A binder for this site on an Actinomycetes sulfurtransferase of the TusA family had to cover a greasy patch while accommodating the charges around it. Leucine, valine, isoleucine, tryptophan and methionine side chains lay among arginines and an aspartate, and charged groups are costly to remove from water unless they find a partner.

Target sequence: MSGPAQVLDCRGQRCPLPVIALARRLPGLPVGSVLRVLADDPAAAVDIPAWCRMRGQEFVAAVPDGPGYDVRRTH

Starting minibinder, 94 residues: SNLGPNESEIRVYIKKGGLEIEIMAGKEEKVYPVPYSEFDEDTIEVVVEIAKDFTKGYEPVNEEYYYSDNEVRLGSPESLENFLKEFLKELKNQ

Co-folded model of the target and the binder:
């Protein structure tokens, strides 16, 4: 599993804003790329994986040492 | 809320600086503050998709109606989409 191609910093933003930012950025990355979303709203832990599920994108992992979520563009 | 265990409801609060969108399904809810500066077609798409997912399998309890000048109660994610699209048109015309 390669590291993230980009980091999208949404710290300080309430949901749904980090999810909207994710939805806007991911299509601009090559398929297979990992985008790391930084979000400190506790709701992001539920909303980002749910969004990935709805859009058929891959939720890779919550980052262990910070408020981050890795998402891979699959299509 | 007075929702039954198999029911859903969506409420939109119209505030000075933005919308607050409350999506309810049984005992669970999501509350989404959306500043007008972030309110566009992309926002509508994301919020409606989340609402569809969150309320899947629940029965909507309302048709669209204004509970007050600043509170709209909605039956479904589809009525939410229609409302948000019309609201965006009104904002763009101001």
């Amino acid at each position: 599993m390669s590291g993230p191609a980009q980091v999208l910093d949404c710290r300080g933003q309430r949901c749904p804003l980090p999810v909207i930012a994710l939805a806007r950025r991911l299509p601009g990355l090559p398929v297979g790329s990992v985008l790391r979303v930084l979000a400190d709203d506790p709701a992001a832990a539920v909303d980002i994986p749910a969004w990935c599920r709805m859009r058929g994108q891959e939720f890779v992992a919550a980052v262990p040492d910070g408020p981050g979520y890795d998402v891979r563009r699959t299509h | 809320s007075n929702l039954g265990p198999n029911e859903s409801e969506i409420r939109v609060y119209i505030k000075k600086g933005g919308l607050e969108i409350e999506i309810m399904a049984g005992k669970e809810e999501k509350v989404y503050p959306v500043p007008y500066s972030e309110f566009d077609e992309d926002t509508i798409e994301v919020v409606v998709e989340i609402a569809k997912d969150f309320t899947k399998g629940y029965e909507p309890v309302n048709e669209e109606y204004y509970y007050s000048d600043n509170e709209v109660r909605l039956g479904s994610p589809e009525s939410l989409e229609n409302f948000l699209k019309e609201f965006l048109k009104e904002l763009k015309n101001q």

All structures and outcomes here came from computation, and none was measured.

In the starting model, the binder's third strand lay against target residues R14, C15, P16 and D47. The following loop reached the target's L17 and R24, and the binder's first helix ran across the target's V19 and I20 toward R53, M54 and R55. Each round mutated the incumbent, meaning the best design so far, and was judged against it.

## Round 1: Y32F and E38N

The binder's Y32, on the third strand, rested on target C15 and P16 and hydrogen-bonded to D47. Its loop residue E38 touched target L17 and formed a salt bridge with R24. Together, Y32F and E38N were predicted to weaken binding greatly. The model could not place this variant reliably, so there were no new contacts to read. Removing a hydroxyl and a charge may have cost polar anchoring, but neither mutation could be blamed alone.

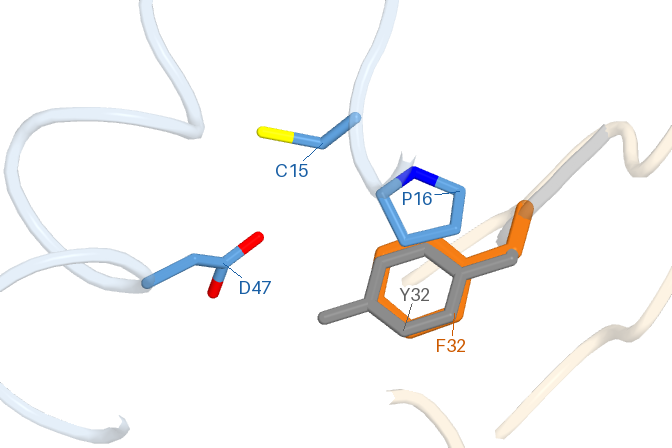
Y32F near target C15, P16 and D47, with the old side chain gray, the new one orange and target residues blue. These views use one predicted model apiece and draw its polar contacts as dashes; the text goes by what most predictions agree on, which may be fewer bonds.

## Round 2: D53E

D53E lengthened an acid on the binder's first helix that paired with target R53 and leaned on M54. The mutation was predicted to weaken binding, and the starting design stayed. Glutamate kept both interactions, and binder E49 gained contact with target R55, so the contacts did not explain the loss. Possibly the extra methylene made the same pairing more strained.

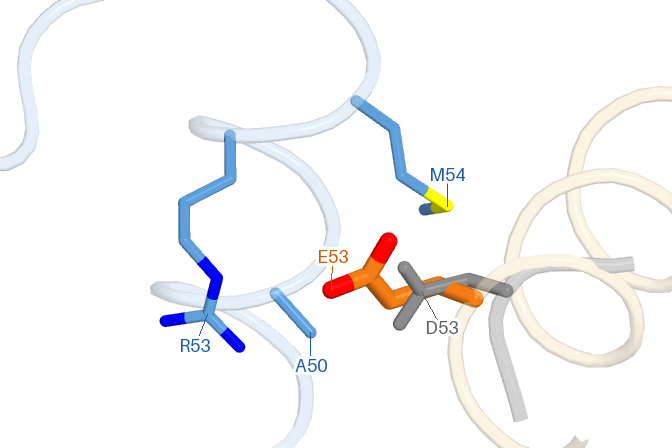
D53E beside target A50, R53 and M54.

## Round 3: E49D

Binder E49, on the same helix, only grazed target M54 and R55. Shortening it through E49D was predicted to strengthen binding substantially, and this variant became the incumbent. D49 settled against M54 and formed a salt bridge with R55. Packing also appeared between binder E45 and target R55, binder V46 and target W51, and binder I50 and target V19. The shorter side chain probably let the whole helix seat better, so the gain need not have come from the salt bridge.

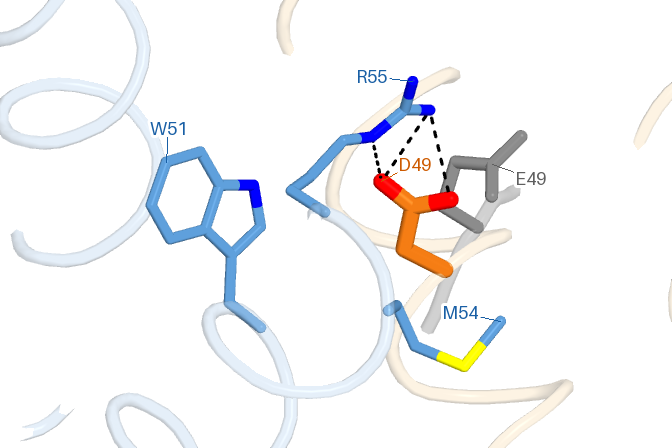
E49D with target W51, M54 and R55.

## Round 4: E45M

E45M put an uncharged side chain in place of a binder helix glutamate that lay against target R55 and paired with its charge. Predicted binding was essentially unchanged, and the incumbent stood. Methionine hardly reached R55, which suggested that the original interaction was dispensable. Salt bridges near water often contribute little, because both partners are already well solvated when apart.

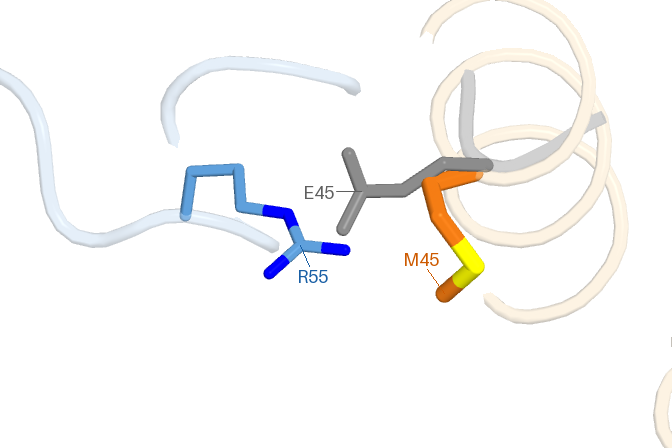
E45M next to target R55.

## Round 5: D53L

In the incumbent, binder D53 contacted target A50 and M54 and formed a salt bridge with R53. D53L, which substituted a nonpolar side chain of similar shape, was predicted to weaken binding sharply. Leucine still met A50 and M54 but offered R53 nothing. Leaving that arginine without a partner was the likely cost.

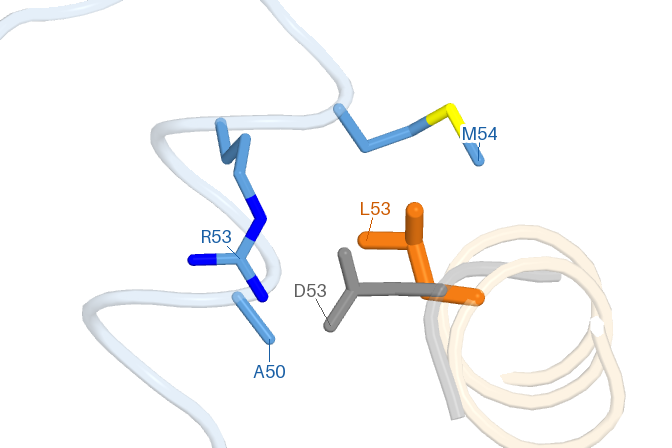
D53L among target A50, R53 and M54.

## Round 6: D53Y

D53Y replaced the same binder aspartate, with its packing on target A50 and M54 and its bridge to R53, by an aromatic residue. Binding was predicted to stay about level, so D53 was retained. Tyrosine lay against A50, M54 and R53 itself. Binder F54 gained contact with target V46, while binder I50 lost target D47. Packing against the arginine, which leucine had not achieved, may have helped offset the missing charge.

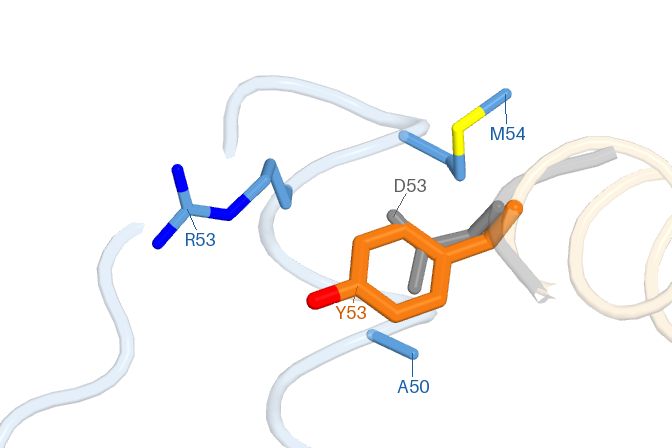
D53Y alongside target A50, R53 and M54.

## Round 7: Y32F and I50L

Y32F removed the hydroxyl from a binder strand residue that touched target C15, P16 and D47 and hydrogen-bonded to the last. I50L moved the branch point of a binder helix residue lying on target V19 and D47. The pair was predicted to strengthen binding and was carried forward.

L50 kept the old contacts and also reached target A50 and W51. F32 stayed on P16 and D47 without the hydrogen bond, and binder V47 eased away from P16. Leucine plausibly filled the nonpolar space better, although the two mutations were not separated. The tyrosine's hydrogen bond was evidently not essential in this setting.

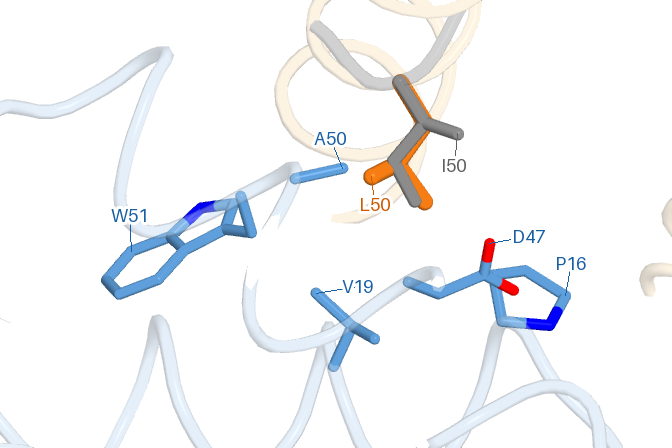
I50L with target P16, V19, D47, A50 and W51.

## Round 8: E38Y and V46G

Binder E38 linked the loop to target L17 and R24, while binder V46 projected from the helix onto target V19, I20 and W51. Combining E38Y with V46G was predicted to weaken binding severely, and no dependable bound arrangement emerged. Glycine removes nonpolar bulk and tends to destabilize helices, and tyrosine cannot reproduce a salt bridge. Either change, or both, could have been responsible.

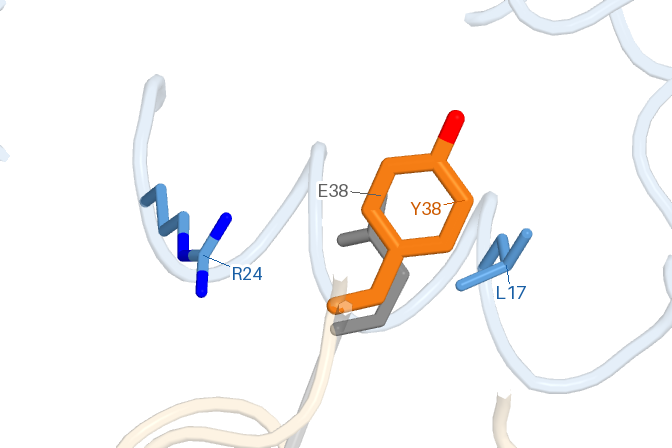
E38Y near target L17 and R24.

## Round 9: D49N and D53T

D49N and D53T neutralized two acids on the binder helix. D49 had paired with target R55 and D53 with R53, with both touching M54 and D53 also touching A50. The mutations were predicted to weaken binding by a wide margin.

Both salt bridges vanished, leaving N49 on M54 and T53 on A50. Binder F32 lost target D47 and binder L50 lost target A50, although binder T43 gained a hydrogen bond to target R24. Abandoning R53 was a plausible cause, as in round 5, but each mutation's share remained unknown.

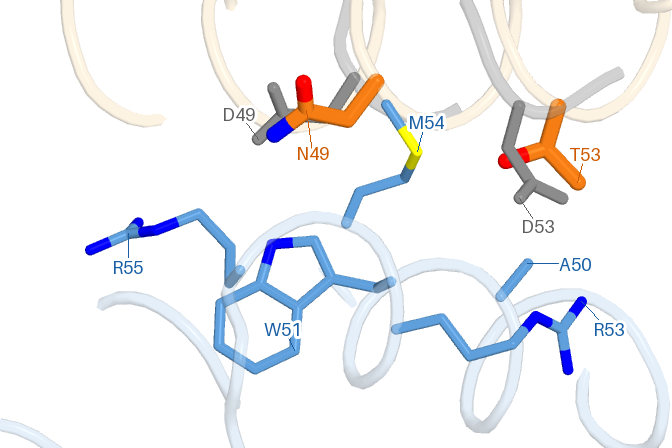
D53T and D49N with target A50, W51, R53, M54 and R55.

## Round 10: L50Y and D53F

L50Y and D53F placed two aromatic rings on the binder helix. L50 had sat against target V19, D47, A50 and W51, and D53 against A50 and M54 while bridging to R53. Predicted binding weakened markedly.

Y50 hydrogen-bonded to the backbone of D47 and reached M54, but gave up A50 and W51. F53 kept its predecessor's packing without engaging R53. Binder F32, V46 and K52 also lost target D47, W51 and M54, respectively. Such scattered losses suggested that the added bulk had disturbed the wider fit.

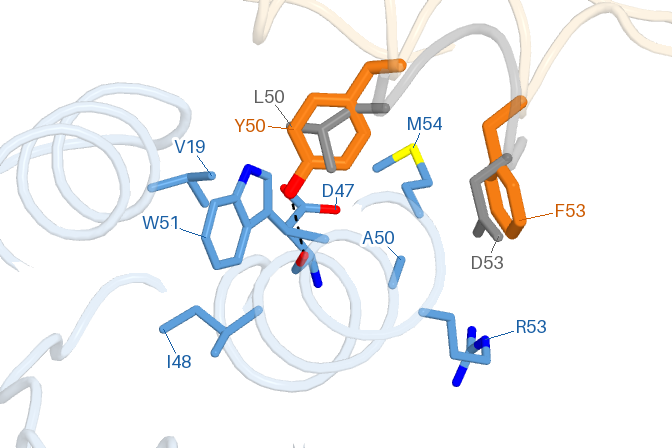
L50Y and D53F amid target V19, D47, I48, A50, W51, R53 and M54.

## Round 11: T43I and V47L

On the binder helix, T43 rested on target I20 and V47 just brushed P16. Enlarging them through T43I and V47L was predicted to weaken binding. Both new side chains reached P16, I43 kept I20, and binder F32 gained target C15. However, binder E38 lost its salt bridge to target R24, and binder L50 left target V19. The extra local packing may have come at the expense of more useful interactions nearby.

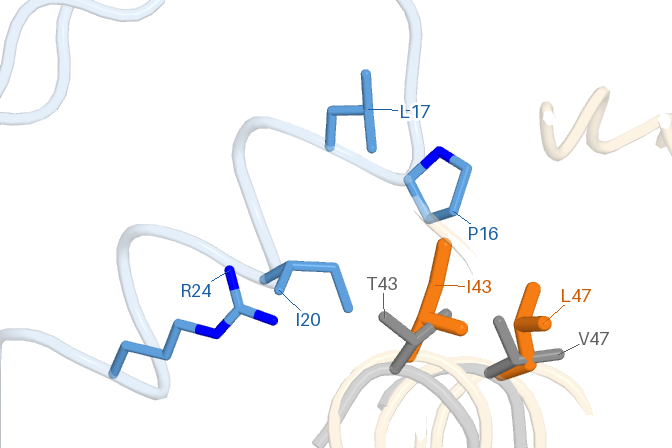
T43I and V47L beside target P16, L17, I20 and R24.

## Round 12: D40F

D40F exchanged a binder loop aspartate, salt-bridged to target R24, for a nonpolar ring. The prediction showed no appreciable change in binding, and the mutation was not kept. F40 made only glancing contact with R24. Binder F32 gained target C15, while binder E45 lost its hold on target R55. Binder E38 still paired with R24, which perhaps made D40 redundant.

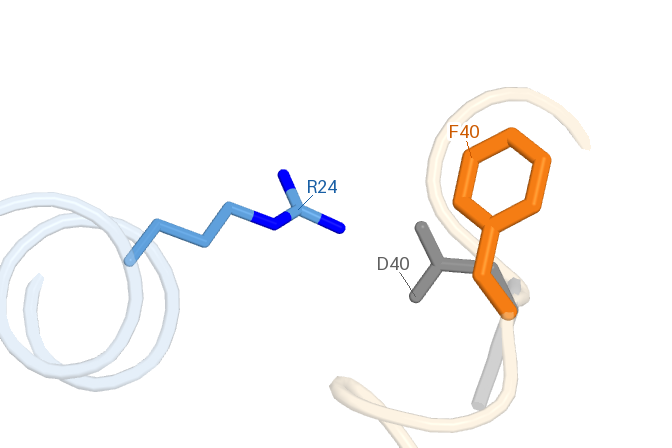
D40F next to target R24.

## Round 13: T43A

T43A trimmed the binder helix threonine that lay on target I20. This was predicted to strengthen binding, and the variant took over as incumbent. Alanine still touched I20, and no change in contacts accounted for the gain. Alanine favors helices more than threonine does and has no hydroxyl to bury, and its small size may also have suited a tight space.

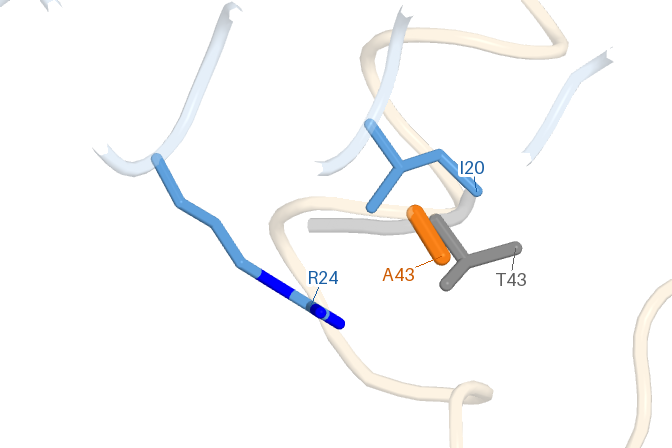
T43A with target I20 and R24.

## Round 14: A43L

The binder's new A43 met target I20 with just a methyl group. Extending it through A43L was predicted to weaken binding, so alanine stayed. Leucine retained I20, but binder P35 lost contact with target L17. Because leucine is also nonpolar and comfortable in helices, its size was the likelier problem.

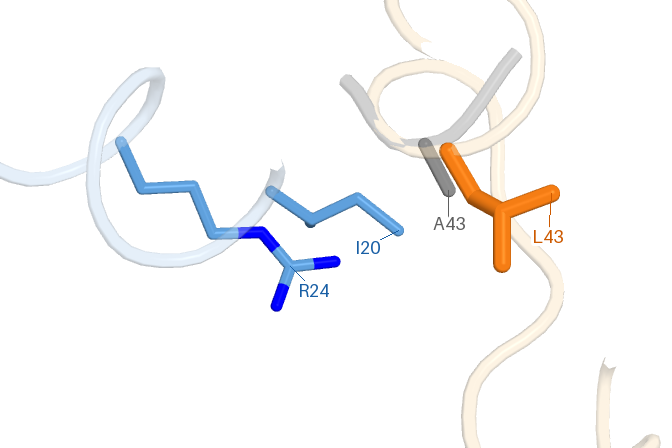
A43L near target I20 and R24.

## Round 15: D49A

D49A removed the carboxylate from a binder helix residue that touched target M54 and paired with R55. Modelled binding held roughly steady, and the incumbent kept D49. Alanine preserved the M54 contact without the salt bridge, while binder L50 lost target V19. This suggested that the gain in round 3 owed more to replacing an ill-fitting glutamate than to creating a charge pair.

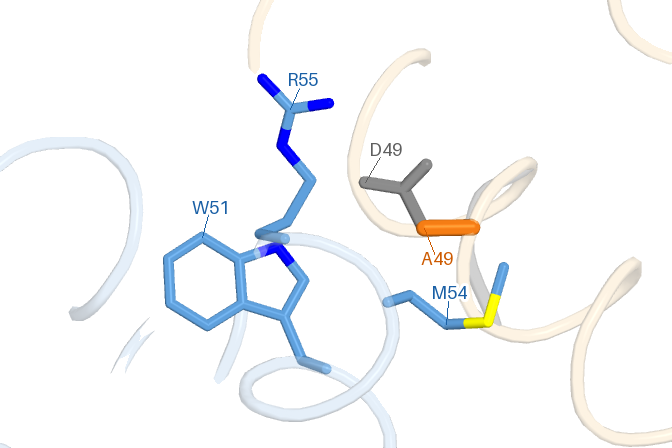
D49A beside target W51, M54 and R55.

## Round 16: A43T and D53E

A43T restored threonine where the binder helix touched target I20, and D53E lengthened the acid that contacted target A50 and M54 and bridged to R53. Together they were predicted to weaken binding considerably. Both positions kept their partners, and only the contact between binder P35 and target L17 disappeared, so the contacts explained little. Each substitution had been the poorer option in an earlier single comparison, and their costs probably accumulated.

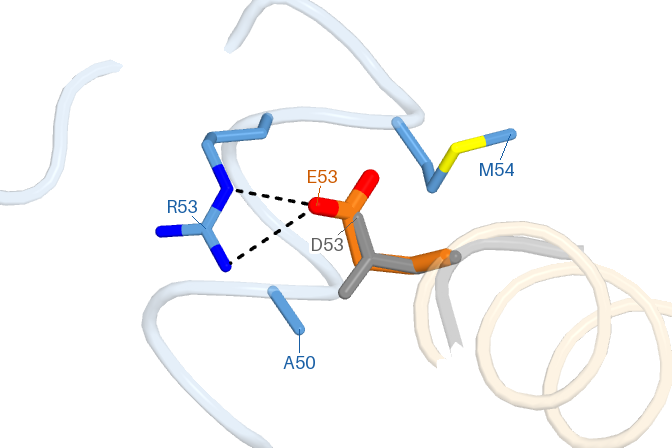
D53E with target A50, R53 and M54.

## What the target wanted from a binder

The best design overall was the incumbent from round 13, carrying Y32F, T43A, E49D and I50L. It was predicted to bind far more strongly than the start, and its interface was modelled with confidence.

Final sequence: SNLGPNESEIRVYIKKGGLEIEIMAGKEEKVFPVPYSEFDEDAIEVVVDLAKDFTKGYEPVNEEYYYSDNEVRLGSPESLENFLKEFLKELKNQ

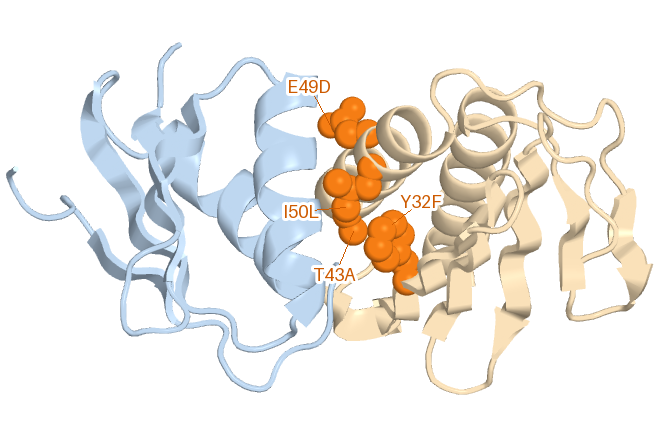
The whole final complex, with the target pale blue, the binder pale orange and side chains that differ from the start as orange spheres.

The predictions favored a closely fitted nonpolar center. Binder V46 and L50 together covered target V19, I20, A50 and W51, while binder F32, V34 and V47 gathered around target P16. At binder position 43, facing target I20, alanine did better than threonine or leucine. At position 49, beside target M54, a short side chain seemed to matter more than a charge.

Around that center, the predictions valued the salt bridges unequally. Binder position 53 was best served by aspartate paired with target R53, or by tyrosine lying against it, whereas glutamate and leucine fared worse. The binder's acids at 40 and 45 could each be replaced with little effect. Keeping binder E38 opposite target R24 looked prudent, although it was only ever mutated alongside another residue.

The changes to avoid, by these predictions, were adding bulk at binder position 43, using the longer acid at 49 or 53, and leaving target R53 unengaged. Glycine at binder position 46 and tyrosine at 50 were also suspect, though the evidence came only from paired mutations.